# Side-chain swaps in a nanobody against a Macrostomum lignano thioredoxin domain

A helical arginine, just past a closely spaced pair of cysteines, marked the site on the target, a thioredoxin domain-containing protein from Macrostomum lignano. Every structure and binding outcome described here was computed rather than measured.

Target sequence: MIEELTNKNFRSVIGQPNRSVLVKYYHPKCAACRPAGQAFRDSAQAFSGRRDQLAFCAMDVSANACPAGIYVPGTPYIQLYIRGDTRRRTYLGELDSNEINRFIEAELGLTTSDSAAANLVANAGVNAVANAAAPST

Starting nanobody: QVQLQESGGGLVQAGGSLRLSCKASGISVSTYVSTWYRQAPGKERELVALIDPRGRTYTVDSVKGRFTISRDNVQNTVYLEMNNLKPEDTAVYYCNAQKPGSWIEYWGQGTQVTVSS

Here is the predicted structure of the unmutated complex.
């Protein structure tokens, strides 16, 4: 589920103390926002078991002025807001869900729902032969 | 100055093929999202296909399997290979380059494609 952000709900959604928020800033007429939107949806699905820790949100910059203190240099633009942290982490990678997933994992220490299941099985059962080929992709 | 120049349009019978070219100067297409749009008379301009800097492509459902976008980084040119053309593909085709995460984008002047039945 990807929640739409507006000027009216931005502060309340971003300010939640117990979960982080990944925001995609987009423009309806931006061609690059199409593959970005697909990559973002795929990443949201990959983390669907983590909704208590990470929310995926989108904000239409043609319909909403940028919130105070936030500069969007163009679209698509993806930023991670870490559980009330006043600093943000900008995603600078490609329009690809696997790269977005790795960014999330690096910044938050979260794994995708499929990878978490695979890691749990590997840790429980066996000489830790790398289960790095987890089916999350 | 940045310039995108389309070529390869023309008149073709239904079932035929055309290859459109978009030659860029002043930018390197390898770092842009390159997009073909088309606009039929009386209709809004619509996205047809795009290719991103990593070489990944997207093609809209109405032309999927018939149109292929590609890029030659050495010649700095983006292509649209159009097969099994139908009269509804008749439009002016425009090339666009957009730098991801930036407001920078460029447009070509368009090339006419006409598909007769």
């Amino acid at each position: 589920m990807i929640e739409e952000l507006t000027n009216k709900n931005f502060r309340s959604v971003i300010g939640q103390p117990n979960r982080s928020v990944l925001v995609k800033y987009y423009h309806p007429k931006c061609a690059a926002c199409r593959p970005a939107g697909q990559a973002f949806r795929d990443s949201a699905q990959a983390f669907s078991g983590r909704r208590d820790q990470l929310a995926f949100c989108a904000m239409d910059v043609s319909a909403n002025a940028c919130p105070a203190g936030i500069y969007v240099p163009g679209t698509p633009y993806i930023q991670l807001y870490i559980r009330g942290d006043t600093r943000r982490r900008t995603y600078l990678g490609e329009l690809d869900s696997n790269e977005i997933n790795r960014f999330i994992e690096a910044e938050l220490g979260l794994t995708t729902s499929d990878s978490a299941a695979a890691n749990l099985v590997a840790n429980a059962g066996v000489n830790a032969v790398a289960n790095a080929a987890a089916p999350s992709t | 100055q940045v310039q995108l120049q389309e070529s390869g349009g023309g008149l073709v019978q239904a079932g035929g093929s055309l290859r459109l070219s978009c030659k860029a100067s002043g930018i390197s297409v390898s770092t842009y999202v390159s997009t073909w749009y088309r606009q039929a008379p009386g209709k809004e301009r619509e996205l047809v296909a795009l290719i991103d800097p990593r070489g990944r492509t997207y093609t809209v459902d109405s032309v999927k399997g018939r149109f292929t976008i590609s890029r030659d980084n050495v010649q700095n040119t983006v292509y649209l290979e159009m097969n099994n053309l139908k009269p509804e593909d008749t439009a002016v085709y425009y090339c666009n380059a957009q730098k991801p995460g930036s407001w920078i984008e460029y447009w070509g002047q368009g090339t006419q494609v006409t598909v007769s039945s």

Numbering is sequential along each chain, not an antibody scheme. Initially, binder V33 and T35 (CDR1), L47 (framework), and L50 and Y58 (CDR2) covered the target helix bearing A31, A32, R34 and P35. Binder R54 and R56 (CDR2) paired with target E99 and D96, respectively, while CDR3 met the target's P73–T75 loop.

Step 1. The R56K/G101F variant should bind less tightly than the starting design, according to the model. Binder R56 had formed a salt bridge with target D96, and G101 a backbone hydrogen bond with target T75. The variant could not be placed reliably, so neither swap could be singled out.

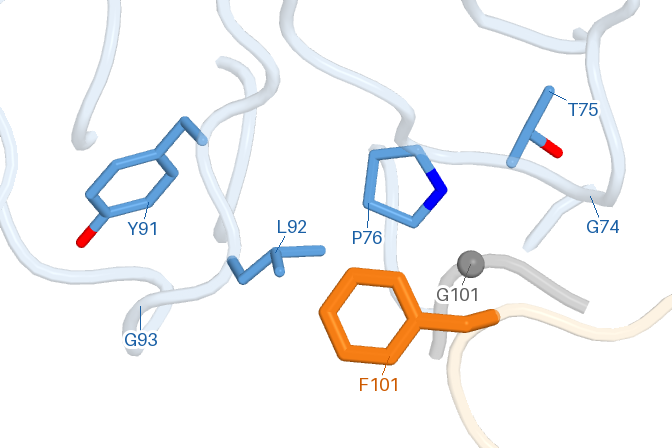
Binder G101F near target G74–P76 and Y91–G93, with the old side chain gray, the new one orange and target residues blue. These views use one predicted model apiece and draw its polar contacts as dashes; the description keeps to bonds found in a majority of the models.

Step 2. Per the model, S28T with D52T probably enhanced recognition greatly. Binder position 28, in CDR1, made no lasting contact either way. In CDR2, D52 had grazed target L95, whereas T52 hydrogen-bonded to target E94. Removing a negative charge beside this acidic patch plausibly helped, although the swap was not isolated. Binder Y37, R54 and Y58 gained contacts with target A31, E94 and P35, respectively, while binder V33 and Q98 loosened from target A32. Both swaps were carried forward.

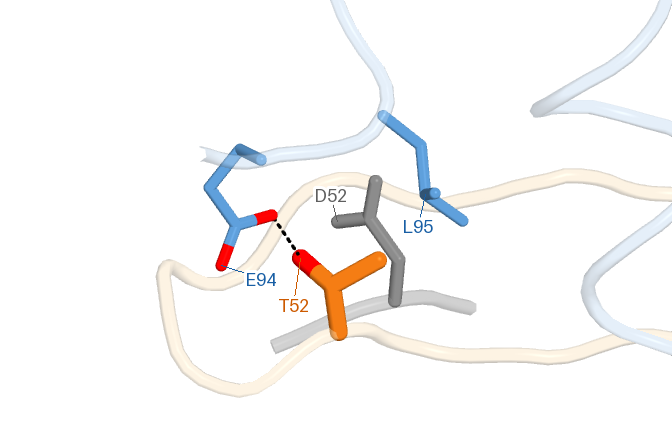
Binder D52T beside target E94 and L95.

Step 3. With Y58F and Q98N on the binder, predicted affinity roughly matched the running best. Either ring at position 58 lay against target R34 and P35, suggesting that the hydroxyl was dispensable. The shorter N98, in CDR3, lost a hydrogen bond to the target's T75 backbone. Neither swap was kept.

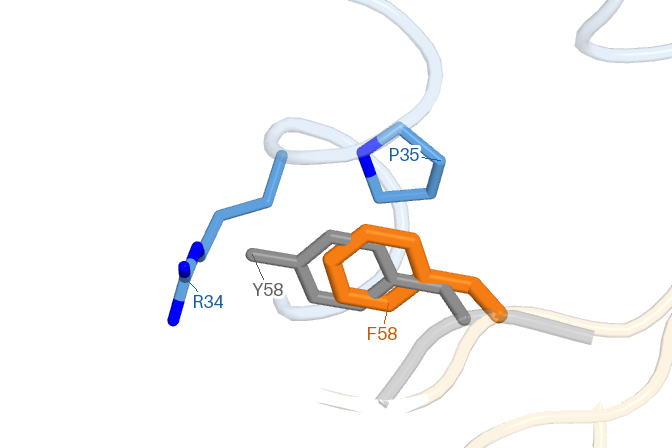
Binder Y58F beside target R34 and P35.

Step 4. The T52S/S102K variant's modelled affinity probably sank below the running best. S52 retained the hydrogen bond to target E94, and K102 in CDR3, like the serine it replaced, only brushed target P73 and G74. Binder R54 even gained a salt bridge with E94, so the contacts did not explain the decline.

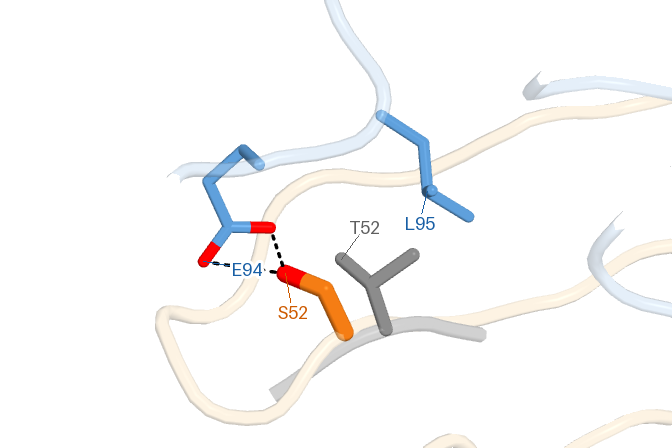
Binder T52S with target E94 and L95.

Step 5. The G101L/W103V variant was expected to bind far less tightly than the running best. In that design, G101 only skimmed the target, but W103 rested on target V61 and P73–T75 and hydrogen-bonded to the V72 and P73 backbone. No dependable complex emerged for the variant. Losing the indole was a plausible cause, though confounded with the leucine swap.

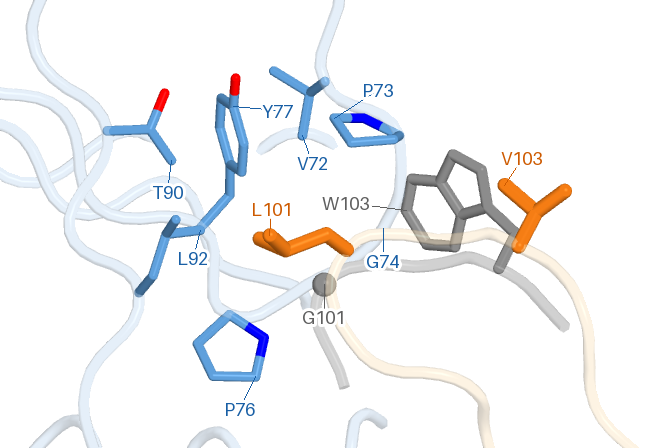
Binder W103V and G101L near target V72–G74, P76, Y77 and L92.

Step 6. Per the model, Q98E with K99P probably impaired recognition severely, leaving the binding mode uncertain. Binder Q98 had hydrogen-bonded to the target's T75 backbone, while K99 had no persistent partner. Glutamate lacks the amide's hydrogen-bond donor and proline restricts the backbone, so either might have disturbed CDR3.

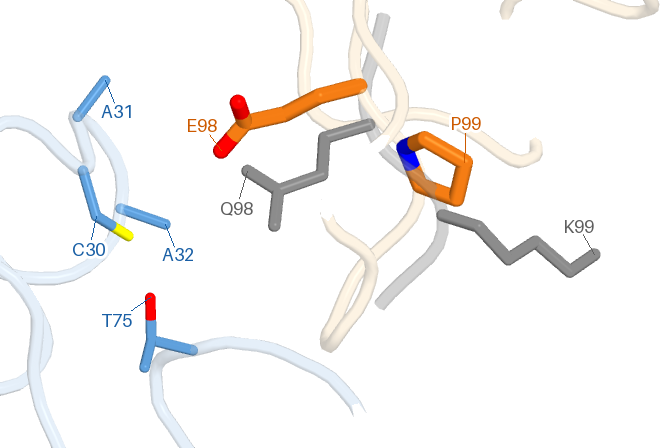
Binder Q98E and K99P near target C30–A32 and T75.

Step 7. With W103M alone, predicted affinity fell far below the running best, and no convincing arrangement was found. Methionine is hydrophobic but offers neither a broad, flat ring nor a ring NH. Hydrophobicity alone thus seemed insufficient against the target's V72–T75 loop.

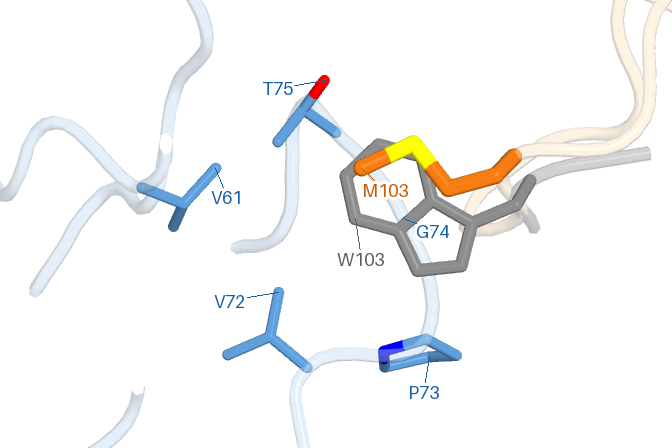
Binder W103M with target V61 and V72–T75.

Step 8. The W103H variant's computed affinity probably dropped far below the running best. Histidine retained an aromatic ring and a possible donor, yet the model could not settle on a complex. The larger indole was apparently needed to span target V61 and P73–T75 while reaching the backbone.

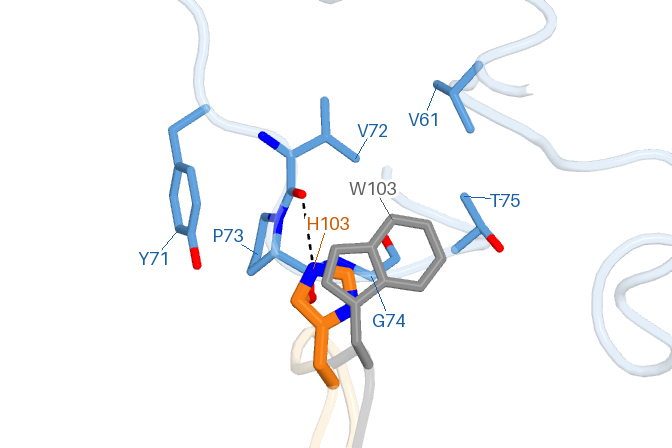
Binder W103H with target V61 and Y71–T75.

Step 9. The V33S/T35Q variant was predicted to bind less tightly than the running best. In CDR1, position 33 still grazed target A32 and position 35 still sat against A31, but binder Q98 lost its hydrogen bond to target T75. That bond had vanished without net cost in step 3, making it an incomplete explanation.

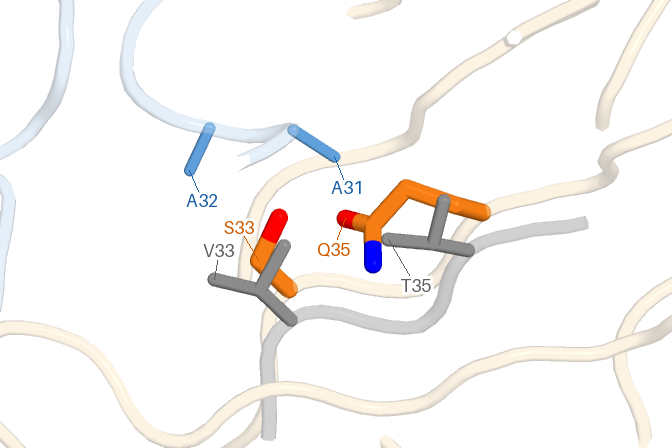
Binder T35Q and V33S beside target A31 and A32.

Step 10. Per the model, R54S with G101K probably weakened recognition sharply, and the variant had no reliable placement. Binder R54 had lain against target E94 and formed a salt bridge with E99, which serine could not supply. Lysine at position 101 also added charge near target P76 and L92. Either swap could have been responsible.

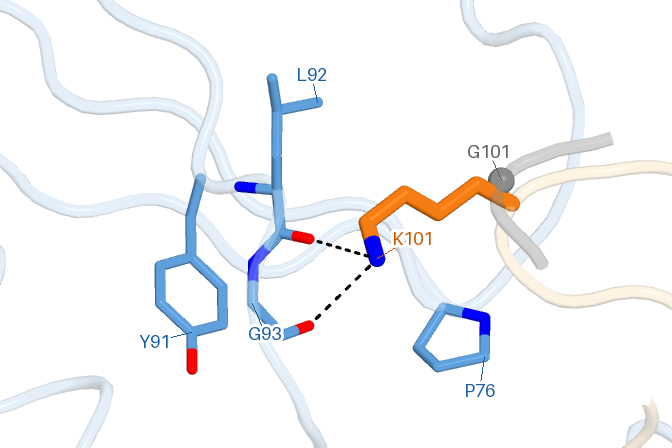
Binder G101K near target P76 and Y91–G93.

Step 11. With L50F and R56F in CDR2, predicted affinity decreased steeply relative to the running best. L50 had fitted against target A31 and P35, where a ring might have been too bulky, and F56 could not replace the salt bridge to target D96. No trustworthy structure was obtained to distinguish these explanations.

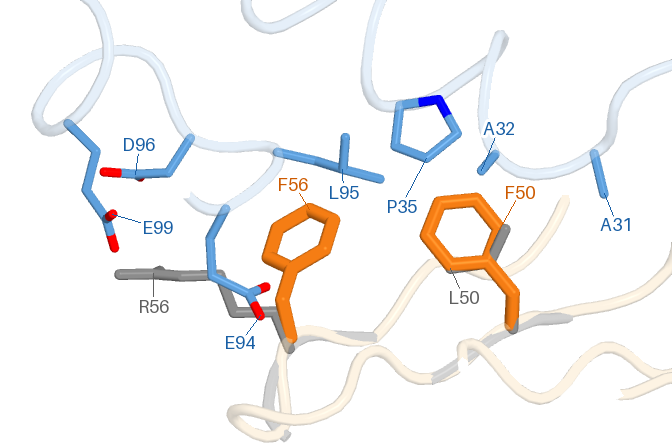
Binder R56F and L50F, laid onto the earlier design's pose, near target A31, A32, P35, E94–D96 and E99.

Step 12. The G101F variant's modelled affinity probably rose above the running best. Glycine had only brushed target P73, G74 and P76, whereas phenylalanine lay against L92, presumably burying nonpolar surface. The swap was carried forward. It had been part of the losing pair in step 1, but there it accompanied R56K and preceded S28T and D52T.

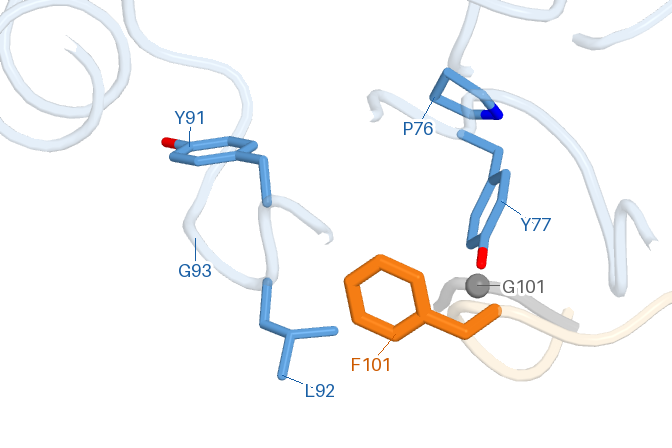
Binder G101F with target P76, Y77 and Y91–G93.

Step 13. The F101W/S102F variant was expected to bind far less tightly than the new running best. Binder F101 had contacted target L92, and S102 had shared a backbone hydrogen bond with target P73. Two enlarged side chains next to W103 may have crowded CDR3, although the variant's geometry remained unresolved.

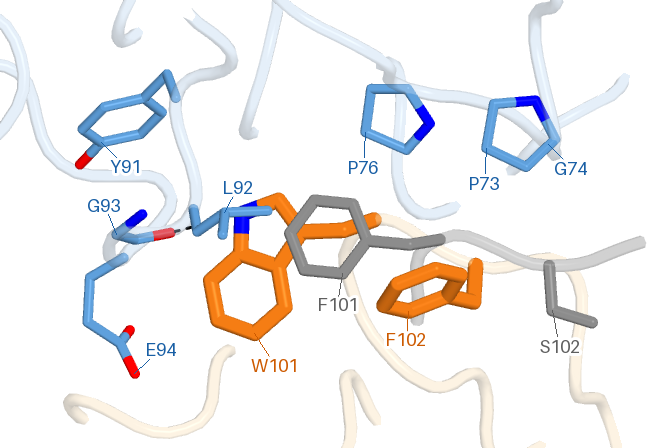
Binder F101W and S102F near target P73, G74, P76 and Y91–E94.

Step 14. Per the model, T35F probably damaged recognition badly, yielding no credible complex. The small CDR1 threonine had nestled against target A31. Together with the decline in step 9, which included T35Q, this suggested little room for a larger side chain against the helix.

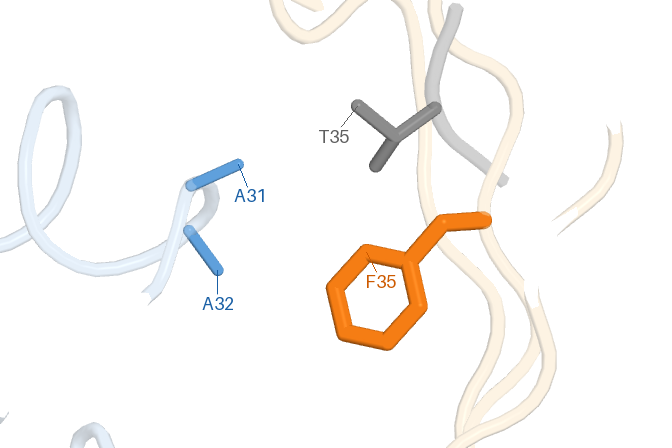
Binder T35F beside target A31 and A32.

Step 15. With R56L and W103T, computed affinity fell far short of the running best, and the binder could not be positioned with confidence. The swaps removed both the charge that paired with target D96 and the indole covering target P73–T75. Steps 7 and 8 suggested that losing the indole alone could have sufficed.

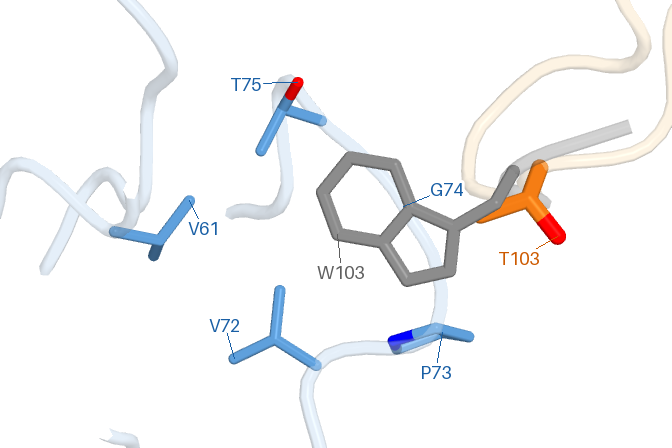
Binder W103T with target V61 and V72–T75.

Step 16. The Y58K variant's predicted affinity probably sank far below the running best, with no well-defined binding mode. The CDR2 tyrosine had rested on target R34 and P35. Lysine removed that flat surface and may also have been repelled by the arginine.

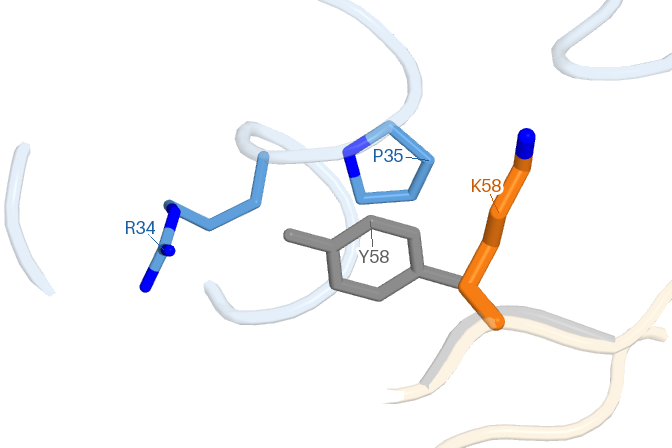
Binder Y58K, laid onto the earlier design's pose, beside target R34 and P35.

Step 17. The R56K/Y58F variant was predicted to bind more tightly than the running best. K56 kept the salt bridge with target D96 and extended its packing to E94 and L95, while F58 preserved the contacts with target R34 and P35. The lysine's wider contact offered a plausible reason, but neither swap was tested alone. Both were kept.

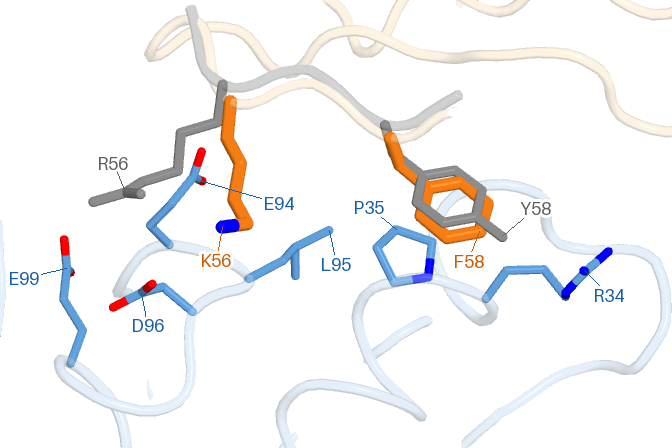
Binder R56K and Y58F with target R34, P35, E94–D96 and E99.

The overall best design carried S28T, D52T, R56K, Y58F and G101F. It was predicted to bind far better than the start, with a confidently modelled interface.

Final nanobody: QVQLQESGGGLVQAGGSLRLSCKASGITVSTYVSTWYRQAPGKERELVALITPRGKTFTVDSVKGRFTISRDNVQNTVYLEMNNLKPEDTAVYYCNAQKPFSWIEYWGQGTQVTVSS

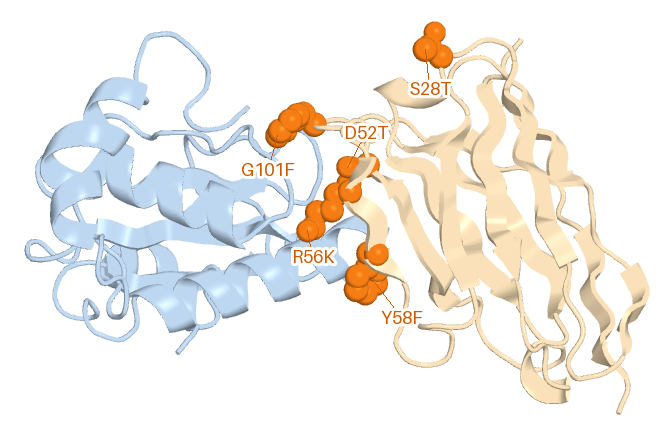
The whole final complex, with the target pale blue, the binder pale orange and side chains that differ from the start as orange spheres.

The predictions favored a binder that engaged three parts of the target. At the target's P73–T75 loop and nearby nonpolar residues, they favored aromatic CDR3 side chains: W103 over V61 and the loop, and F101 against Y77 and L92, with the S102 backbone bonded to P73 between them. Along the acidic E94–E99 stretch, they favored a neutral hydrogen-bonding threonine at binder position 52 and long, positive side chains at 54 and 56. At the A31–P35 helix, they favored a small T35, aliphatic L47 and L50, and phenylalanine or tyrosine at binder position 58 against target R34.

The clearest changes to avoid, each predicted to be costly alone, were replacing W103, putting a bulky ring at binder position 35 and putting lysine at 58. Variants that removed the charge at 54 or 56, or enlarged 50 or 102, were also disfavored, although each included a second swap.